The binder covers a broad surface of ribosome-binding factor A: an exposed strand edge, the helix beside it, and a stretch toward the target's C-terminus. It is a minibinder of 93 residues.

Target sequence: MSKRSEKLAETIHETISSILSRGLNDPRIGFVTLTAVDVVEDLSIARIYFTAIGDRDARKNSEAGLNSAKGYLRRELGKVLTIRHIPELIFKYDESQEYGNRIDSILREIATEHDRDDSEHS

Starting binder sequence: SYLRVTINFKNGKSAVFRFYLDATTENIPPIDPSKIEKITREAEYSEFGHQLSLRVKLLVGGKNRLFTDFRPMTKEEAEKYQVKDVTAEVVSN

Structure prediction before any mutation:
């Protein structure tokens, strides 16, 4: 990898994460972790690796939501990057980080408290 | 090896994340924990985005490696679970 492609990958990761932290308003995107960005040598493609919490449907929904946002994300990158051609964004699921749940008990507890069954009160 | 990152909330609760350092994906090498020079971590809630975000940056051999995590969170949840601080430690397996 060239130093140029490595620097671009770092900048894309930081910028995409900043954009995502403000939200995409897409309900398909659940709990998502961006784990790495890799930019091809000719700088034409940026591969953005991610994981998603939940079952296979949650993974598919997050992938679909991220892919539908590619045009928006690419335009936002163009406002930050000083390069002539912004790479095409490709979201790839990161199988290597799939060691079960990455989020521990308290976030599951928060979800449980939110969804708690009130059947005993009804 | 993994990096254990903990979000501590003002209500006394905590959320723990695990980011695996020895995982390998195409063109992305594993992280040698002995070469981690600096760990930056922060978490914040975005009301407009309706989510809690966690950003972790590792300085490894002069290069930055990031893990960024985004979790949907309602305003009601955010009022209950306001971020106090974020800690991180390397855990050997």
């Amino acid at each position: 990898m060239s130093k140029r492609s490595e620097k671009l990958a770092e900048t894309i990761h930081e910028t995409i994460s900043s954009i995502l932290s403000r939200g995409l308003n897409d309900p398909r995107i659940g709990f998502v972790t961006l784990t790495a960005v890799d930019v091809v040598e000719d700088l034409s493609i940026a591969r953005i690796y991610f994981t998603a919490i939940g079952d296979r449907d949650a993974r598919k929904n997050s992938e679909a939501g991220l892919n539908s946002a590619k045009g928006y994300l690419r335009r936002e990158l163009g406002k930050v990057l000083t390069i002539r051609h912004i790479p095409e964004l490709i979201f790839k699921y990161d199988e290597s980080q799939e060691y079960g749940n990455r989020i521990d008990s308290i976030l599951r507890e928060i979800a449980t408290e939110h969804d708690r069954d009130d059947s005993e009160h009804s | 090896s993994y990096l254990r990152v903990t979000i501590n909330f003002k209500n006394g609760k905590s959320a723990v994340f695990r980011f695996y350092l020895d995982a390998t994906t195409e063109n992305i090498p594993p992280i040698d924990p002995s070469k981690i020079e600096k760990i930056t971590r922060e978490a914040e809630y975005s009301e407009f985005g309706h989510q809690l975000s966690l950003r972790v940056k590792l300085l490894v051999g002069g290069k930055n490696r990031l893990f960024t995590d985004f979790r949907p969170m309602t305003k009601e949840e955010a009022e209950k679970y306001q971020v106090k601080d974020v800690t991180a430690e390397v855990v050997s397996n």

The binder's fifth strand pairs with target V32 and L34 through backbone hydrogen bonds, while its side chains reach the target helix from E6 to S21. All structures and changes in binding described here are computed, and none has been checked by measurement. Each candidate makes substitutions in the template, the best binder so far, and is compared with it.

Q: What does F9->V do in the binder's first strand?

A: The candidate ranks far lower. F9 has no steady contact with the target, yet with valine the binder cannot be placed reliably. The large ring may support the binder's own fold, a role the smaller valine could fail to fill.

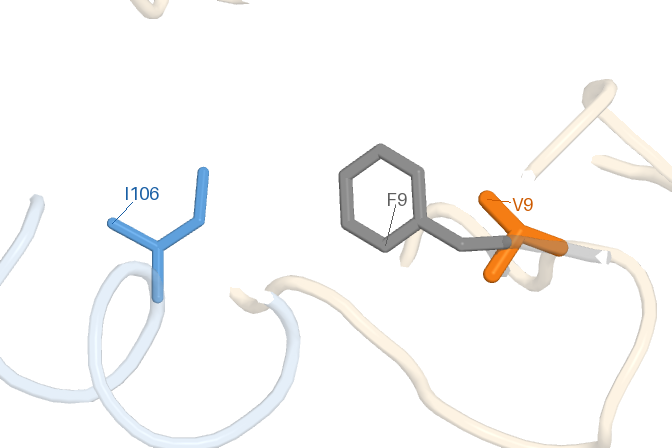
F9->V near target I106, with the old side chain gray, the new one orange and the target residue blue. Each close-up shows one of several predicted models, with close polar atoms joined by dashes; the discussion ignores those that don't recur across predictions.

Q: How do Y20->Q in the second strand and A23->L in the following loop fare?

A: Predicted affinity falls. Glutamine keeps the backbone hydrogen bond to target Q97 but leans on that residue instead of target Y99, while leucine meets target S96 as alanine does. Contacts with target F31 and Y49 disappear elsewhere. Lost aromatic packing may contribute, though the two substitutions cannot be separated.

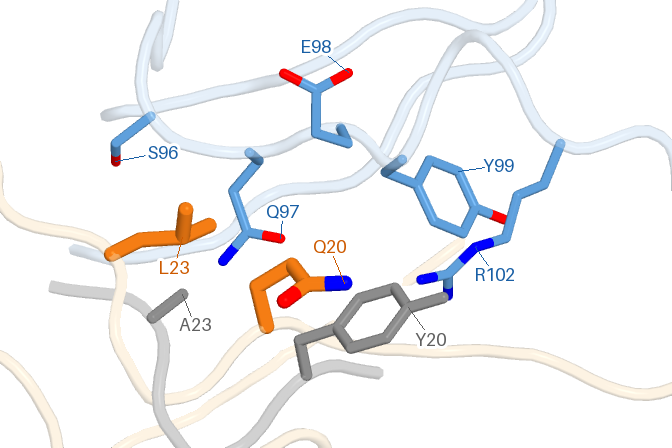
Y20->Q and A23->L beside target S96, Q97 and Y99.

Q: What follows from I28->V in a loop and N64->L in the fifth strand?

A: This is a much poorer predicted binder, with no dependable placement on the target. In the template, I28 rests against target A36, D38 and Y49, and N64 hydrogen-bonds to target E10. Valine has less reach and a leucine side chain cannot hydrogen-bond, so either could be responsible.

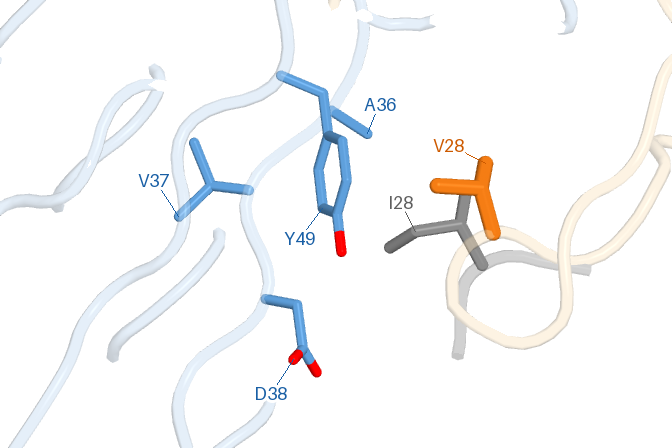
I28->V laid onto the earlier design's pose, with target A36, D38 and Y49.

Q: What about T25->R, in the same loop as binder I28?

A: It ranks higher and becomes the template. Threonine only grazes target Y49, D94 and S96, whereas arginine lies against Y49, forms a salt bridge with D94 and hydrogen-bonds to S96. Its length and positive charge appear to suit this patch, outweighing lost contacts with target F31 and a lost backbone hydrogen bond between binder E26 and target Y49.

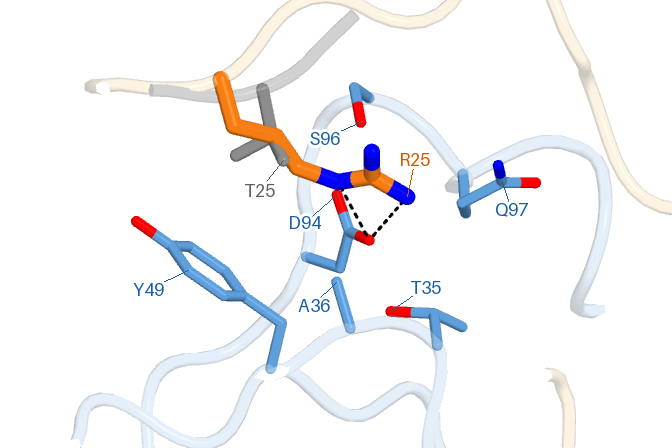
T25->R among target Y49, D94 and S96.

Q: How does the binder respond to K13->G in the second strand and P72->I in the fifth?

A: Predicted affinity falls sharply. Proline sits against target F31, while isoleucine only brushes target I29 and F31. Position 13 has no steady target contact in either model. Both substitutions give the backbone more freedom, which might loosen the binder's sheet.

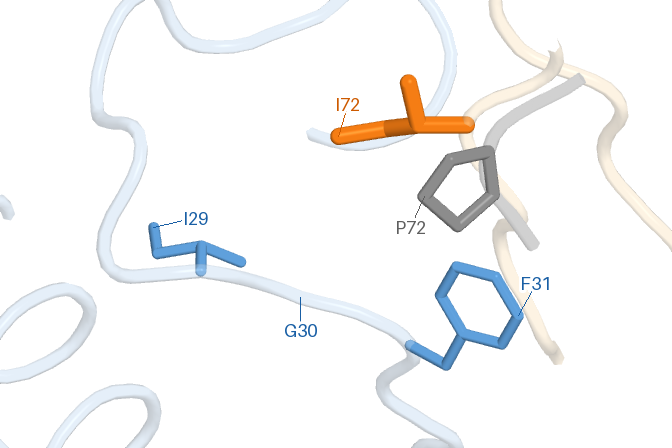
P72->I beside target I29, G30 and F31.

Q: What happens with K57->N in the fourth strand and N64->R in the fifth?

A: The candidate is predicted to bind worse. Asparagine gives up the salt bridge from binder K57 to target E14. Arginine forms its own bridge to E14 and keeps contact with target E10, so it seems that moving the positive charge is not an equal exchange.

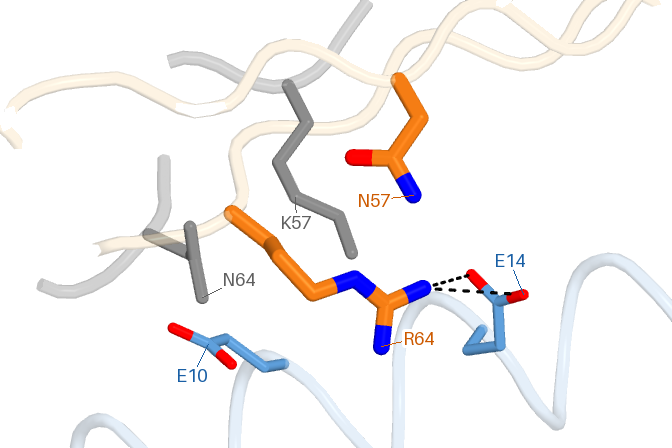
K57->N and N64->R facing target E10 and E14.

Q: Where do F48->E in a loop and E77->L in the binder's helix leave the design?

A: It is a better predicted binder, and both substitutions enter the template. Glutamate settles against target R22, which phenylalanine hardly reaches, and leucine makes a new contact with target I110. Binder R71 also gains target I53. An acid near arginine and a leucine against isoleucine are both sensible pairings, but neither can take sole credit.

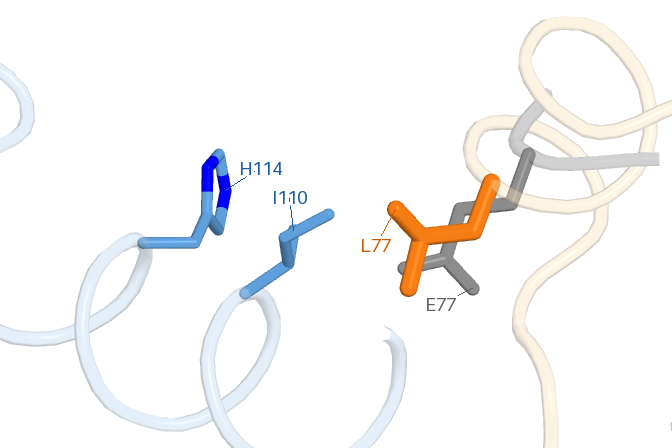
E77->L with target I110 and H114.

Q: What is the effect of Q51->H in the fourth strand and R71->Y in the fifth?

A: The pair ranks lower. Histidine loses glutamine's hydrogen bond to the backbone of target L20. Tyrosine stays against target F31 but trades target I53 for L107. The rigid rings may fit these sites less readily than the flexible side chains they replace.

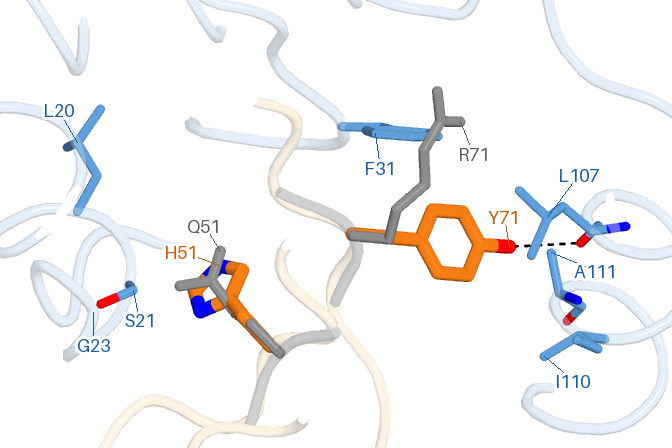
Q51->H and R71->Y with target L20, S21, F31 and L107.

Q: How do F70->Y in the fifth strand and Y81->F in a loop compare with the template?

A: Predicted affinity is far lower. F70 nestles among target S17, L20, S21, V32 and L34, between helix and strand. Tyrosine hydrogen-bonds to S17 but loses the packing against V32 and L34, suggesting that its hydroxyl draws the ring away from them. Binder F81 keeps target I110 and adds I106, making position 70 the likelier cause.

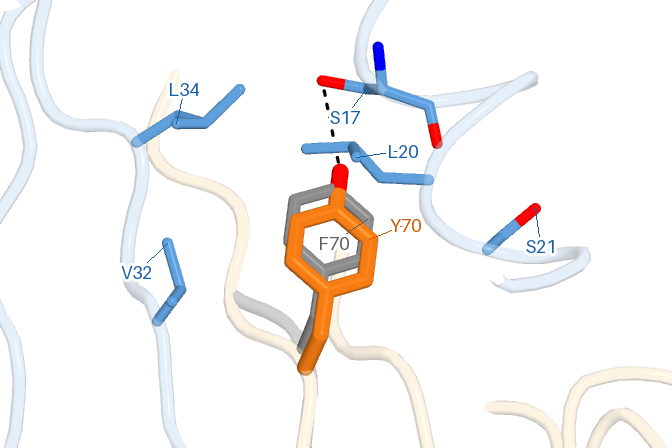
F70->Y among target S17, L20, S21, V32 and L34.

Q: What does N64->G do on its own?

A: The candidate ranks about the same, and the template stays. Asparagine touches and hydrogen-bonds to target E10, while glycine manages a backbone hydrogen bond to the same residue. The asparagine side chain therefore appears dispensable.

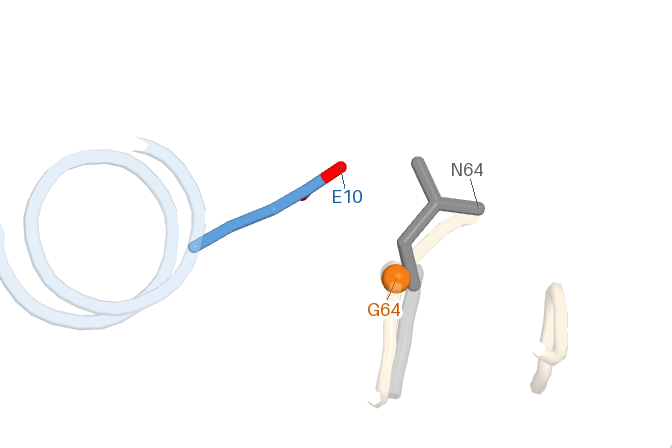
N64->G next to target E10.

Q: What if F70->Y is paired with Y81->R?

A: The candidate is predicted to bind much worse. Tyrosine keeps target L20 and V32 but loses S17, S21 and L34, and arginine leaves target I110 for a glancing contact with E113. Both candidates carrying Y70 lose its contact with target L34, hinting that the hydroxyl fits poorly, although neither tests it alone.

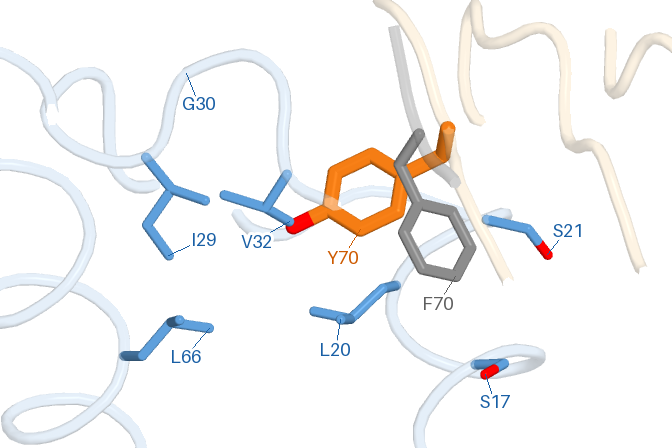
F70->Y with target S17, L20, S21 and V32.

Q: What comes of N27->L in a loop and L66->V in the fifth strand?

A: The design ranks far lower. L27 gains packing against target D38, V40 and R47, but V66 loses leucine's hold on target H13 and E14. The whole binder shifts, and its R25 switches from target D94 to D38. The new contacts apparently fail to make up for the original arrangement.

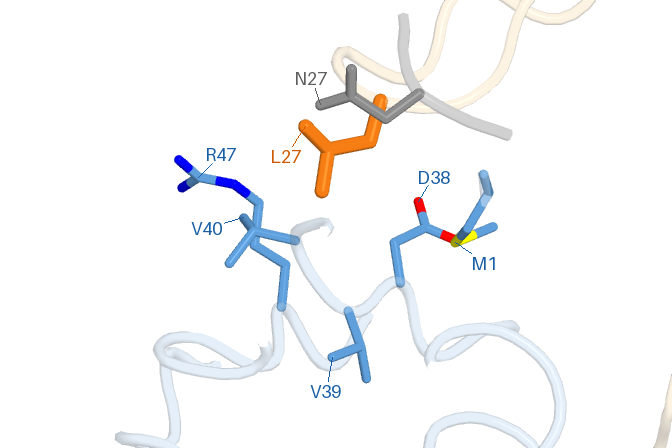
N27->L near target D38, V40 and R47.

Q: And I28->G together with L66->R?

A: Predicted affinity falls steeply, and no reliable bound arrangement emerges. Glycine removes the side chain that covers target A36, D38 and Y49, while arginine puts a long, charged group where leucine meets target H13 and E14. Both candidates that shorten binder I28 lack a reliable pose, which suggests an anchoring role, though each carries another substitution.

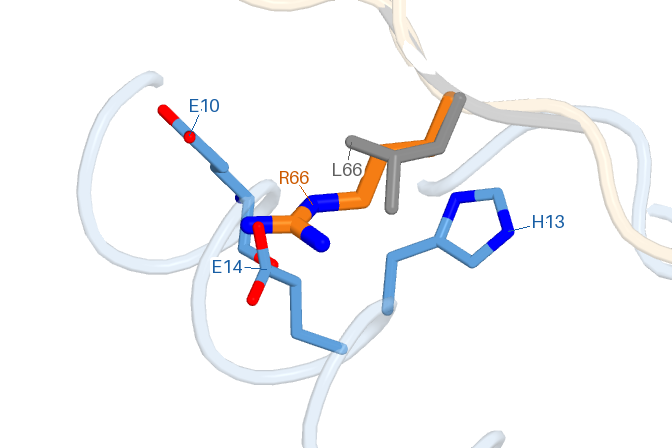
L66->R laid onto the earlier design's pose, with target E10, H13 and E14.

Q: How does L66->H fare alongside Y81->R?

A: Predicted affinity is essentially unchanged, so neither is kept. Histidine preserves the packing against target H13 and E14. Arginine exchanges target I110 for salt bridges with E113 and D117, while binder R55 and K57 lose theirs with target E14. Gains and losses may cancel. That R81 is tolerated here points further toward Y70 as the trouble in their earlier pairing.

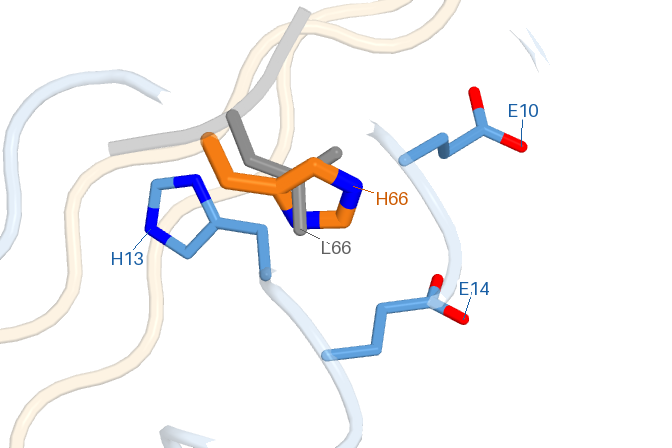
L66->H beside target E10, H13 and E14.

Q: What does reversing a charge with K13->E do?

A: It gives a far poorer predicted binder. In this template lysine lies against target I106, and glutamate makes no steady contact. Binder T68 also loses its hydrogen bond to target H13, and binder R71 loses target I53. Since the lysine's contact comes and goes between templates, an effect on charge balance or the binder's fold is also plausible.

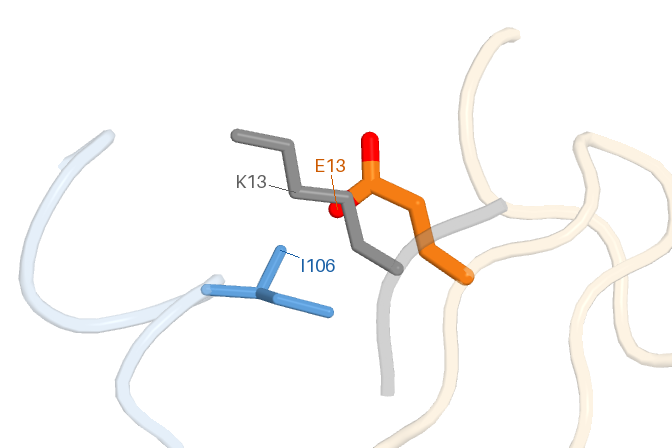
K13->E near target I106.

Q: What results from Y20->P with Y81->L?

A: The candidate ranks about level with the template and is not carried forward. Proline touches target Q97 without the former backbone hydrogen bond, and leucine maintains contact with target I110. Neither position seems to require an aromatic ring in this setting.

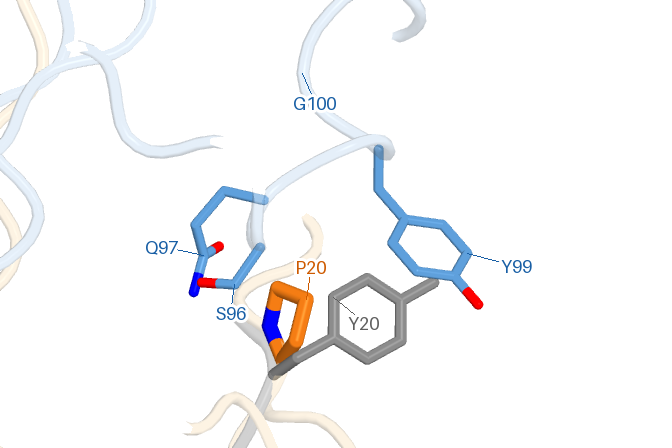
Y20->P with target S96, Q97, Y99 and G100.

Q: How do R25->S and Q51->Y affect the design?

A: It is predicted to bind far worse. Serine hydrogen-bonds to target D94 but lacks arginine's salt bridge and its contact with target Y49. Tyrosine abandons the backbone of target L20 for that of I29 and touches target G23. Losing arginine probably matters, given its earlier effect alone, but tyrosine may share the blame.

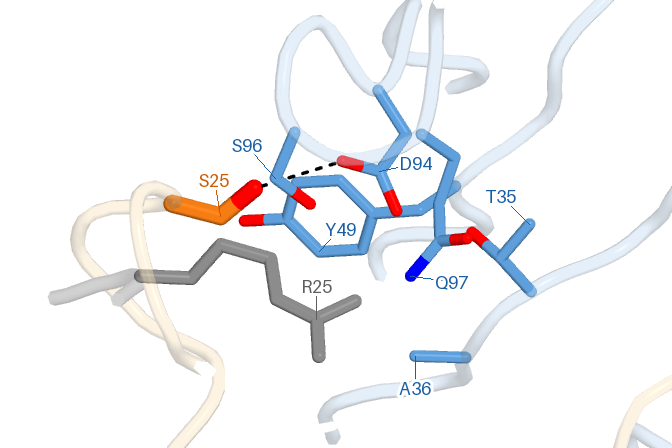
R25->S among target Y49, D94 and S96.

Q: What do S53->V in the fourth strand and K80->E in the binder's helix bring?

A: Predicted affinity rises, and both join the template. Valine rests against target S21, which serine only skims. Binder G49 gains a backbone hydrogen bond with target R22, and binder R25 regains its bond to target S96. Closer packing is a plausible reason, although position 80, with no steady target contact before or after, could act indirectly.

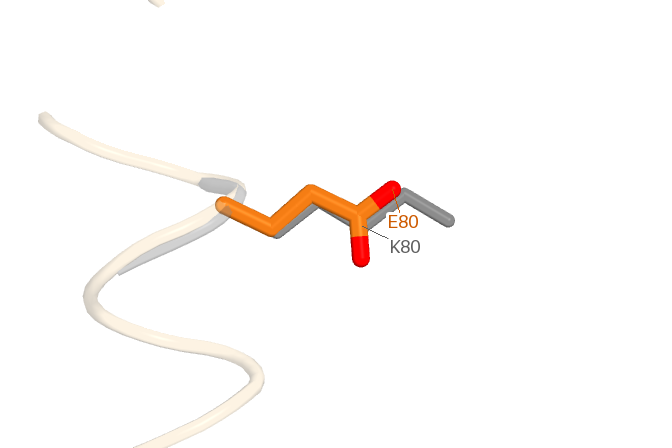
K80->E with the old binder laid onto the new pose and no target residue close enough to draw.

Q: What happens with S14->K and V16->I in the second strand?

A: The ranking is about the same, and the template is retained. Position 14 only grazes target I106 either way, and position 16 swaps a faint contact with target S105 for one with I103. Both seem too peripheral for these substitutions to matter.

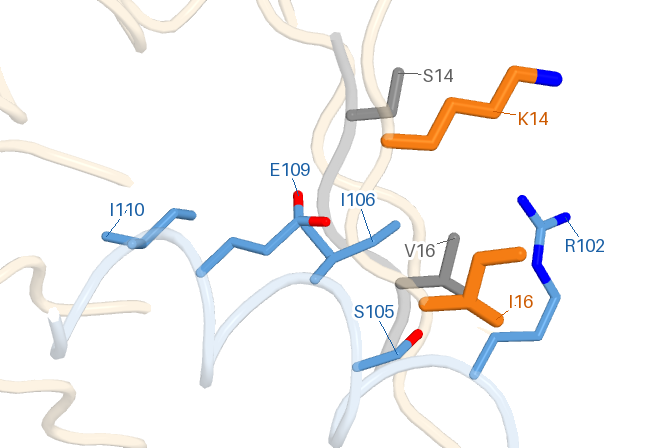
S14->K and V16->I near target R102, S105 and I106.

The best design overall carries T25->R, F48->E, S53->V, E77->L and K80->E. It ranks far higher than the start, and its interface is predicted with confidence.

Final binder sequence: SYLRVTINFKNGKSAVFRFYLDATRENIPPIDPSKIEKITREAEYSEEGHQLVLRVKLLVGGKNRLFTDFRPMTKELAEEYQVKDVTAEVVSN

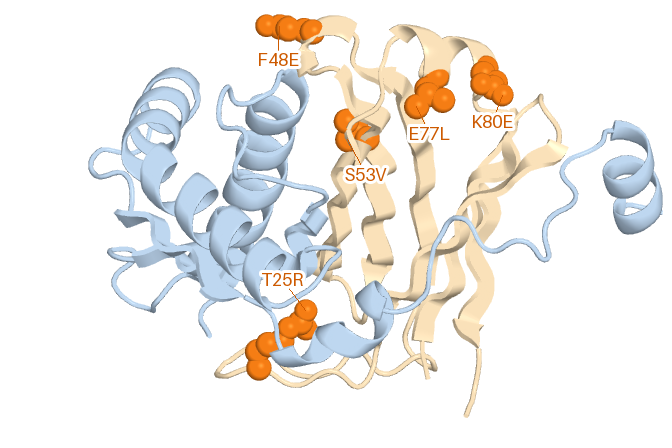
The final complex, with the target pale blue, the binder pale orange and the side chains that differ from the start as orange spheres.

The predictions favor a binder whose fifth strand pairs with target V32 and L34 through T68 and F70, with phenylalanine filling the space between the target's strand and helix. Along that helix, they favor leucine or possibly histidine at binder position 66, lysine at 57 facing target E14, and glutamine at 51 bonding to the target backbone. In the binder loop beside target Y49, arginine at 25 is the one gain traced to a single substitution, and isoleucine at 28 appears to be an anchor. Binder E48 with L77, and V53 with E80, are favored as pairs.

Binder positions 14, 16, 20, 64 and 81 accept some variation. The predictions argue against valine at 9 and glutamate at 13 and, from paired substitutions only, against a hydroxyl on the ring at 70, shorter side chains at 25, 28 or 66, and isoleucine in place of proline at 72.